# Editing a minibinder against UPF0235 protein C4532_01160

The target was the bacterial UPF0235 protein C4532_01160.

Target sequence: MAYLQGTEQGTVVNVRVQPRSSVNGVAGVADDCLKVRVNAPPIEGAANEACRELLAKAFGIGKARVEILSGSKSRTKRILLKNLDEGTASDRIARLLQEYRPKR

Starting binder sequence: SEEERERIENEIEMTIDDIEDAIEQLEQLEEMMEAAIRSGSATRAMRRKYRRSRRQIINEIRELIRKLRRLIRELARVQ

The predicted pose of the binder on its target:
């Protein structure tokens, strides 16, 4: 998967964040990024924290294991899932994407 | 190619959508700050956070506009 890369520290995921969503959730794949929706106010840092919390829940890991490597001020972010192997991450995402139902 | 043209046009549309969303975020932020000031609940720390948030949104809009200009030039090249 183009949006996942295994490393010695865990798995890096490329994420595109939609910050003005009524729901939090994984919302598919676009432009080689995992698309995520977060409901966060337009306050500095709020979308980042919502994104970290969303990914922690989605991958079943503690929030402290979710680290934003780059893109803290961008809709496109590189995020490290510490100590999570690529295979496990890929399987989890595949299940989440099968459960996703786009409105259009 | 027609495929390349369609790709560029789609990126333009997404970039425009992102700009519109960022403008709405700026409007929401200004409404939140104004309400807090009127109610007397705006602390000095909150005002600083709002100013930083405003700068961040404005910078994002500038970056999106630069991206849009690049995409428009790219589209003209393939036409």
């Amino acid at each position: 998967m183009a949006y996942l890369q295994g490393t010695e520290q865990g798995t890096v995921v490329n994420v595109r964040v939609q910050p003005r969503s009524s729901v939090n959730g994984v919302a598919g794949v676009a432009d080689d990024c995992l698309k995520v929706r977060v409901n966060a106010p337009p306050i500095e840092g709020a979308a980042n924290e919502a994104c970290r919390e969303l990914l922690a829940k989605a991958f079943g890991i503690g929030k402290a294991r979710v680290e934003i490597l780059s893109g803290s001020k961008s809709r496109t972010k590189r995020i490290l899932l510490k100590n999570l192997d690529e295979g496990t991450a890929s399987d989890r995402i595949a299940r989440l994407l099968q459960e996703y139902r786009p409105k259009r | 190619s027609e495929e390349e043209r369609e790709r560029i046009e789609n990126e333009i549309e997404m970039t425009i959508d992102d700009i519109e969303d960022a403008i709405e975020q700026l409007e929401q932020l200004e409404e939140m700050m104004e309400a807090a000031i009127r109610s007397g609940s705006a602390t000095r720390a909150m005002r600083r956070k709002y100013r930083r948030s405003r700068r961040q949104i404005i910078n994002e809009i500038r970056e999106l506009i630069r991206k849009l200009r690049r995409l428009i030039r790219e589209l003209a090249r393939v036409q």

All structures and binding outcomes here are computed predictions, with no affinity measurements behind them.

## M32L and E60D

The starting binder, the first template, had no reliable docked position, so neither M32 in helix 1 nor E60 in helix 2 had assignable contacts. With M32L and E60D, the design was inferior by the score. It remained unplaced, leaving no contacts to explain the drop.

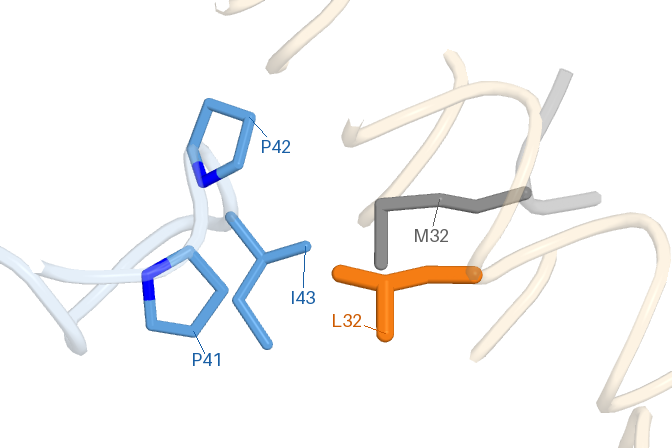
M32L near target P41, P42 and I43, with the old side chain gray, the new one orange and target residues blue. Here and below, any dashes link polar atoms that lie close in one sampled model; the text follows the consensus of the predictions, so the two can differ.

## Q25M and M32F

Q25M and M32F added hydrophobic character to helix 1, where neither old residue had a known partner. This design scored as inferior to the template. Again, no credible complex emerged to show why.

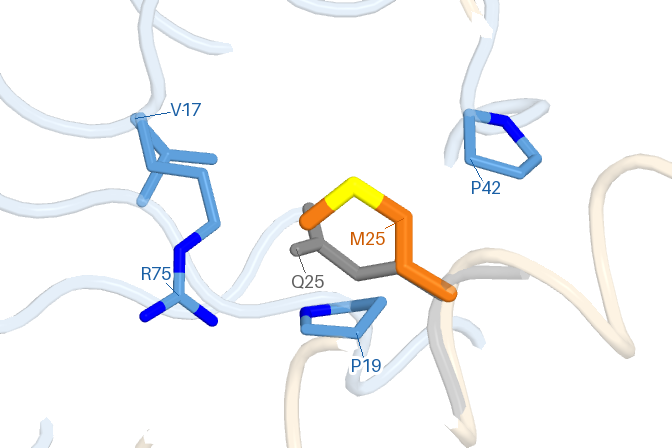
Q25M near target P19, P42 and R75, with the old binder superposed on the new pose.

## M14K and D18R

M14K and D18R put positive charges at two helix 1 positions, also without defined contacts. The result was inferior by the score. Docking stayed uncertain, so the cause was unclear.

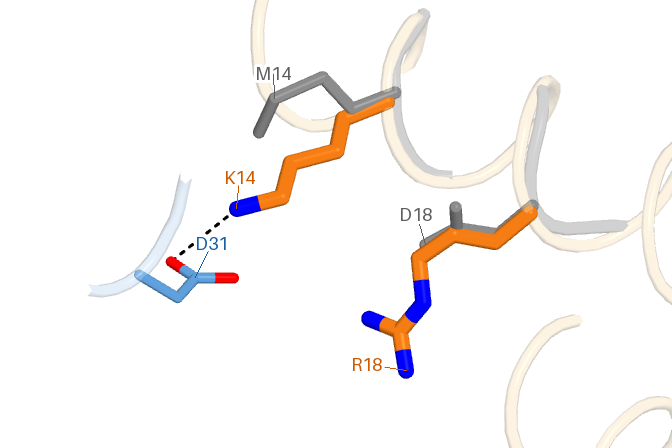
M14K and D18R near target D31, with the old binder superposed on the new pose.

## D21Y and E60D

D21Y replaced an acid with an aromatic ring, while E60D shortened another acid; neither original had an established contact. Superior by the score, this design became the template.

The binder now docked convincingly. Y21 lay against target P19, K73, S74 and R75, and D60 packed and formed a salt bridge with target K73. A ring suits proline and the aliphatic stems of lysine and arginine. Since E60D had not produced docking alongside M32L, tyrosine was the likelier contributor, though it was never tested alone.

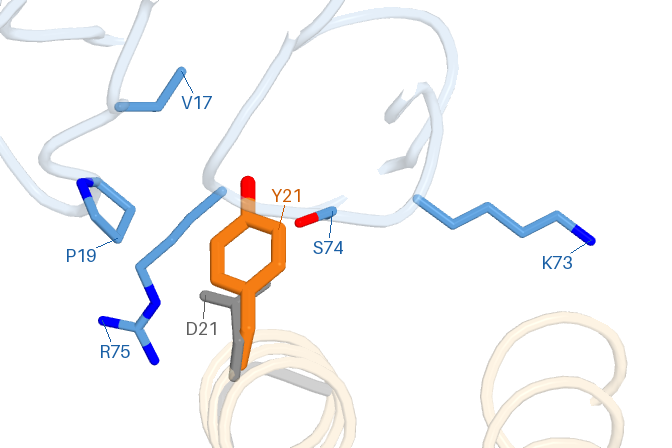
D21Y near target P19, K73, S74 and R75, with the old binder superposed on the new pose.

## D17Y and Y21W

D17Y replaced the acid bridging target R16 and R75, and Y21W enlarged the ring resting on target P19 and K73 through R75. The score judged this design far inferior. Docking became unreliable, perhaps because the arginines lost a countercharge or the indole fitted poorly.

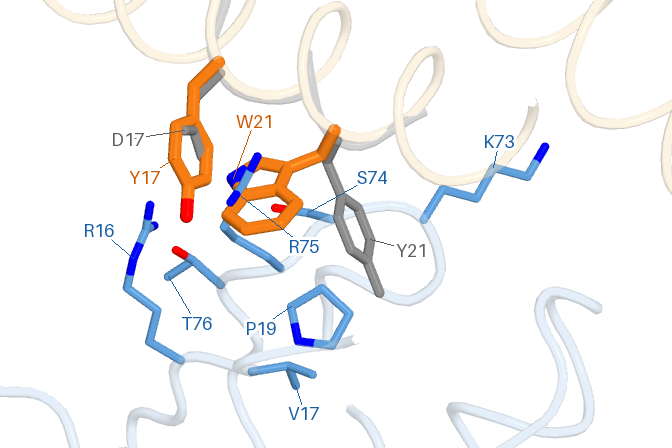
Y21W and D17Y superposed on the template's pose, near target R16, P19, K73 and R75.

## E24D and Q28Y

Binder E24 formed a salt bridge with target R75, and Q28 leaned on target R20 and P42. Combining E24D with Q28Y gave an inferior score. No dependable pose remained to distinguish the effects of the shorter acid and the larger ring.

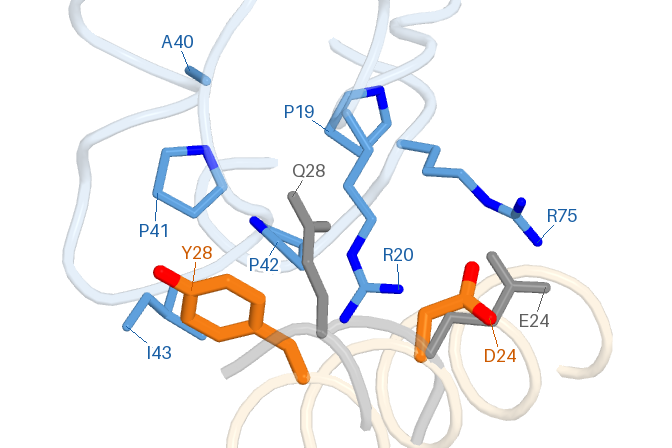
Q28Y and E24D near target R20, P41, P42 and R75.

## M14Q and E24D

M14Q changed a residue with no persistent target contact, and E24D again shortened the partner of target R75. This design was far superior by the score and took over as template.

Q14 hydrogen-bonded to target S74. D24 switched to target R20, making a salt bridge and a backbone hydrogen bond. Either edit could have supplied the gain, but aspartate was evidently acceptable here, casting suspicion on Q28Y in the previous design.

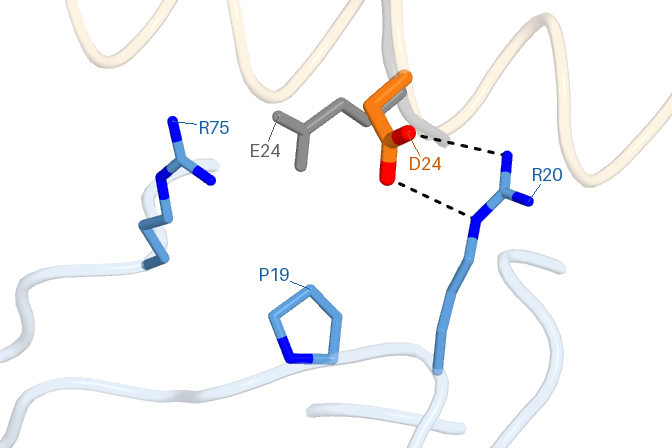
E24D near target P19, R20 and R75.

## Y21F and D24K

Y21F removed the hydroxyl from the ring against target P19 and K73 through R75, while D24K reversed the charge paired with target R20. By the score, the pair was far inferior. The binder lost its defined placement. Repulsion between lysine and arginine was plausible, although the missing hydroxyl might also have mattered.

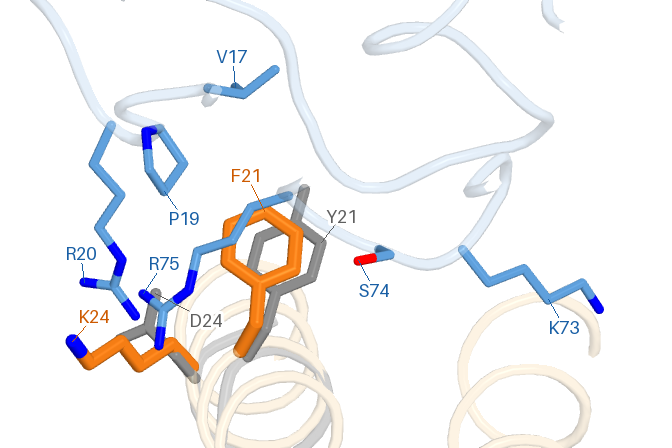
Y21F and D24K superposed on the template's pose, near target P19, R20, K73 and R75.

## D17Y and D18E

D17Y again replaced the acid between target R16 and R75, and D18E lengthened a residue that packed and hydrogen-bonded with target S74. A far inferior score followed. The complex was no longer credible, as in the earlier D17Y design, suggesting a need for that acid without clearing D18E.

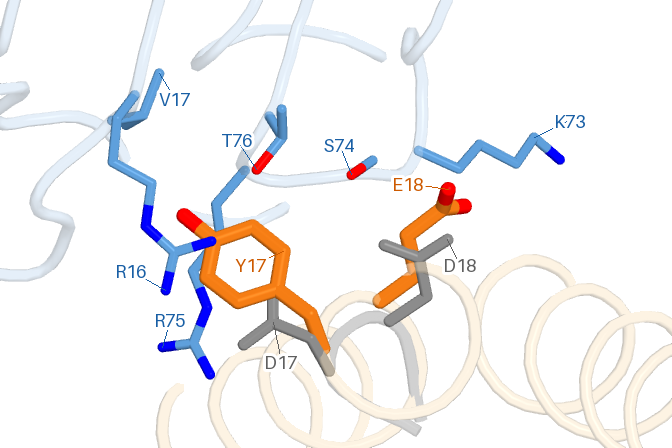
D17Y and D18E superposed on the template's pose, near target R16, S74 and R75.

## D18T and Y21I

D18T and Y21I placed branched side chains where binder D18 had bonded to target S74 and Y21 had covered P19 and K73 through R75. The design proved far inferior by the score and could not be docked with confidence. Threonine and isoleucine are poorer helix formers than many residues, and they probably could not reproduce the carboxylate's bond or the ring's flat surface.

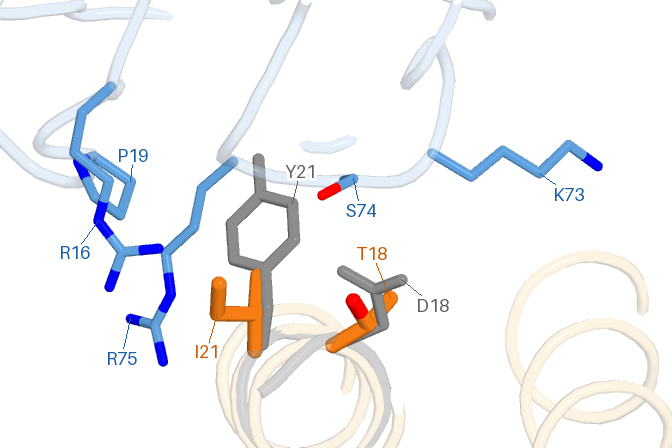
Y21I and D18T superposed on the template's pose, near target P19, K73, S74 and R75.

## Q28F and M33K

Q28F replaced the glutamine lying on target R20 and P42, and M33K changed a residue with no lasting target contact. The score rated this design superior, and it became the template.

F28 kept those contacts and also reached target P41, although D24 lost its backbone hydrogen bond to R20. K33 stayed uninvolved. Phenylalanine against adjacent prolines offered the more obvious explanation, but an indirect contribution from K33 remained possible.

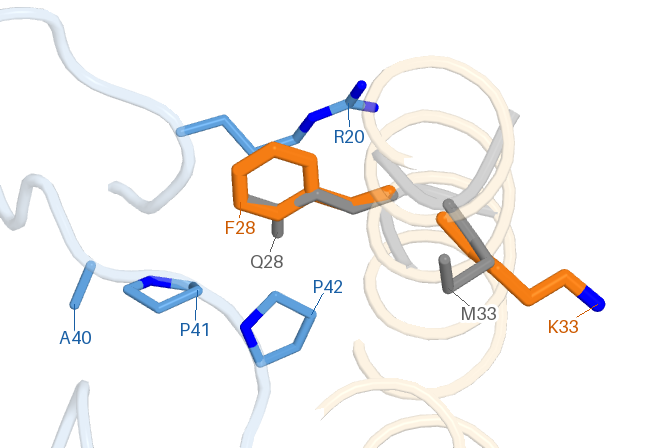
Q28F and M33K, with target R20, A40, P41 and P42.

## M32W and D60T

M32W enlarged the residue touching target P41, while D60T neutralized the acid that packed and paired with target K73. The design was essentially level by the score, so the template stayed.

W32 spread across target P41, P42 and I43, and T60 kept its packing without the salt bridge. Elsewhere, binder S53 and Q56 engaged target E44 and D24 regained its backbone bond, but Q14, Q25 and K49 lost contacts. Gains and losses may have cancelled.

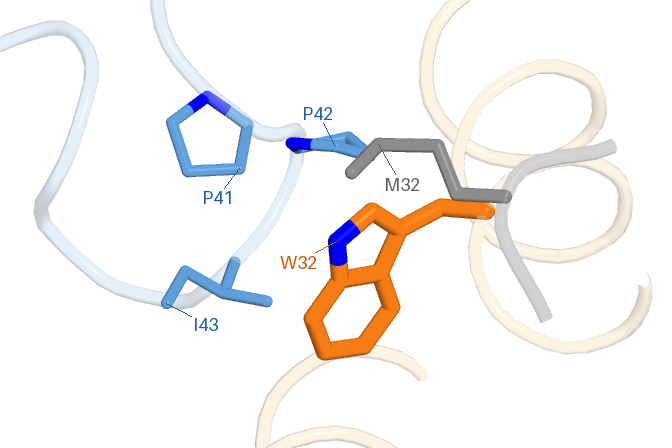
M32W near target P41, P42 and I43.

## D17W and Y21N

D17W put an indole in place of the partner of target R16 and R75; Y21N put a small amide in place of the ring on P19 and K73 through R75. This combination came out far inferior by the score. No trustworthy pose survived, presumably because charge pairing, aromatic packing or both had gone.

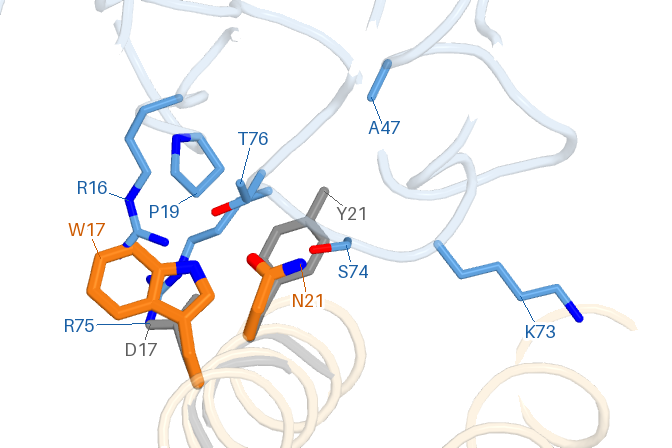
Y21N and D17W superposed on the template's pose, near target R16, P19, K73 and R75.

## D18E and F28Y

D18E extended the acid bonded to target S74, and F28Y added a hydroxyl to the ring on target R20, P41 and P42. Though chemically conservative, the edits were far inferior by the score. Docking was again uncertain. Each substitution had appeared in another design that lost its pose, so both excess reach at 18 and a poorly accommodated hydroxyl at 28 remained suspects.

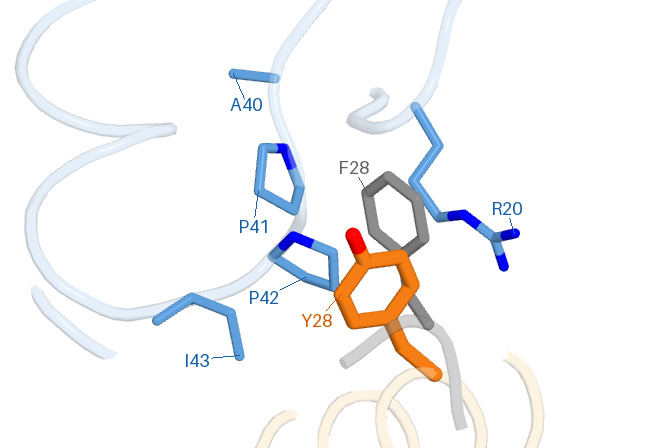
F28Y near target R20, P41, P42 and I43.

## F28N and R52Y

F28N shrank the residue covering target R20, P41 and P42, and R52Y replaced the helix 2 arginine paired with target E44. The score placed this design as inferior to the template.

N28 still touched R20 and P42 but missed P41, and Y52 found no steady partner. D24 recovered its backbone bond, which apparently could not offset the reduced packing and lost salt bridge.

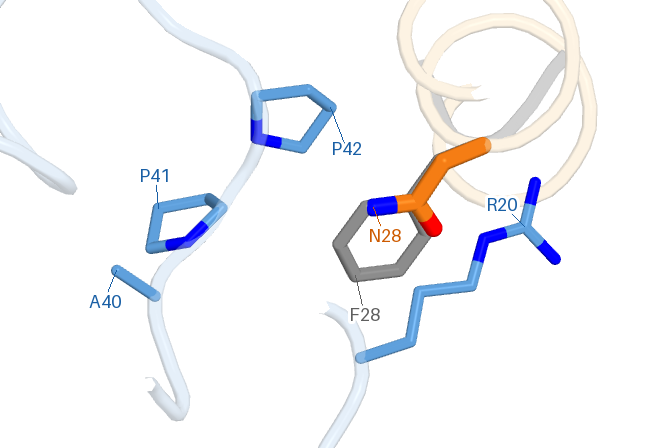
F28N near target R20, P41 and P42.

## E31Q and M32Q

E31Q neutralized an acid paired with target R20, and M32Q made the residue on target P41 polar. The outcome was far inferior by the score.

Neither glutamine held a contact, and the binder shifted. Y21 moved from target P19 to P42, Q25 bonded to the P42 backbone, and F28 reached I43. Binder E20 lost target R75, and L29 lost P42. The original pair probably helped hold helix 1 in register.

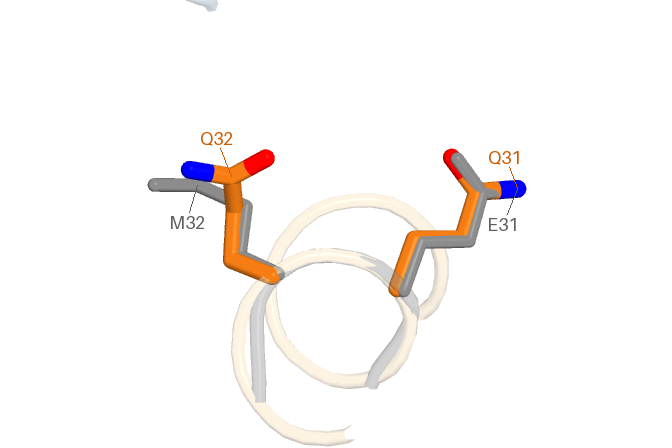
M32Q and E31Q, with the old binder superposed on the new pose and no target residue near enough to draw.

## D17Q and D24N

D17Q and D24N swapped acids for amides, where binder D17 had paired with target R16 and R75, and D24 with R20. This design scored as far inferior.

Q17 made no sustained contact, N24 only grazed target P19 and R20, and binder E20 lost its bridge to R75. Since amides can still hydrogen-bond, the result suggested that negative charge mattered at one or both positions.

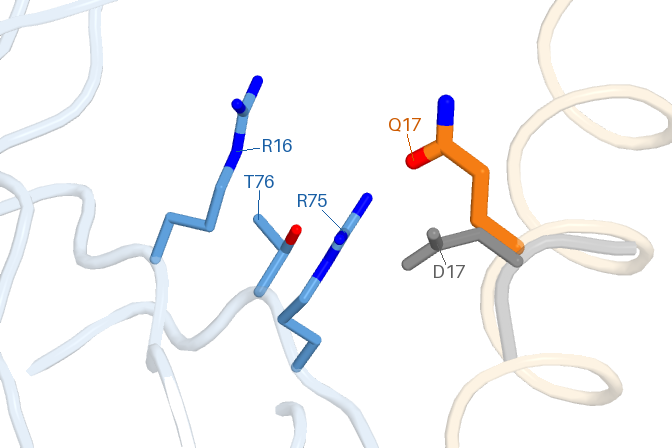
D17Q near target R16, R75 and T76.

## What the predictions favor for this target

The best design carried M14Q, D21Y, E24D, Q28F, M33K and E60D. It was far superior to the start by the score and had a confidently predicted interface.

Final binder sequence: SEEERERIENEIEQTIDDIEYAIDQLEFLEEMKEAAIRSGSATRAMRRKYRRSRRQIINDIRELIRKLRRLIRELARVQ

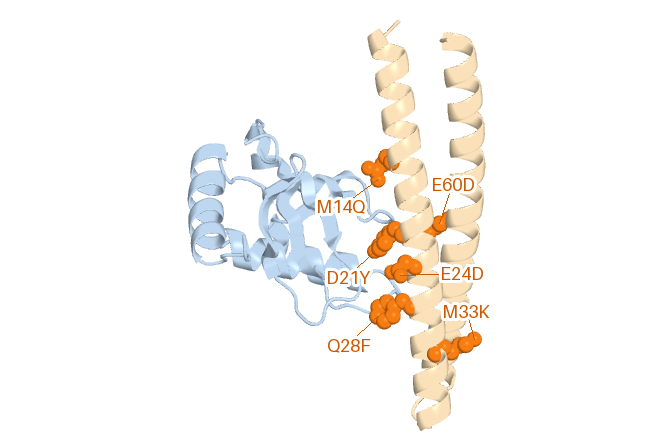
The final complex, with the target pale blue, the binder pale orange and side chains differing from the start as orange spheres.

The predictions favored a helix 1 face mixing acids with rings. Binder D17 met target R16 and R75, E20 met R75, and D24 and E31 met target R20. Target S74 took hydrogen bonds from binder Q14 and D18. Tyrosine at 21 covered target P19 and K73 through R75, while phenylalanine at 28, with Q25, L29 and M32, covered the target's P41 to I43 loop.

Helix 2 added Y50 against target I43, K49 and R52 at target E44, and D60 at target K73. Positions 32 and 60 appeared more forgiving, accepting tryptophan and threonine together.

Because edits came in pairs, individual preferences remained inferences. The predictions argued against removing or reversing the negative charges at binder positions 17, 24 and 31, replacing D18, Y21 or R52, putting tyrosine or asparagine at 28, and putting glutamine at 32.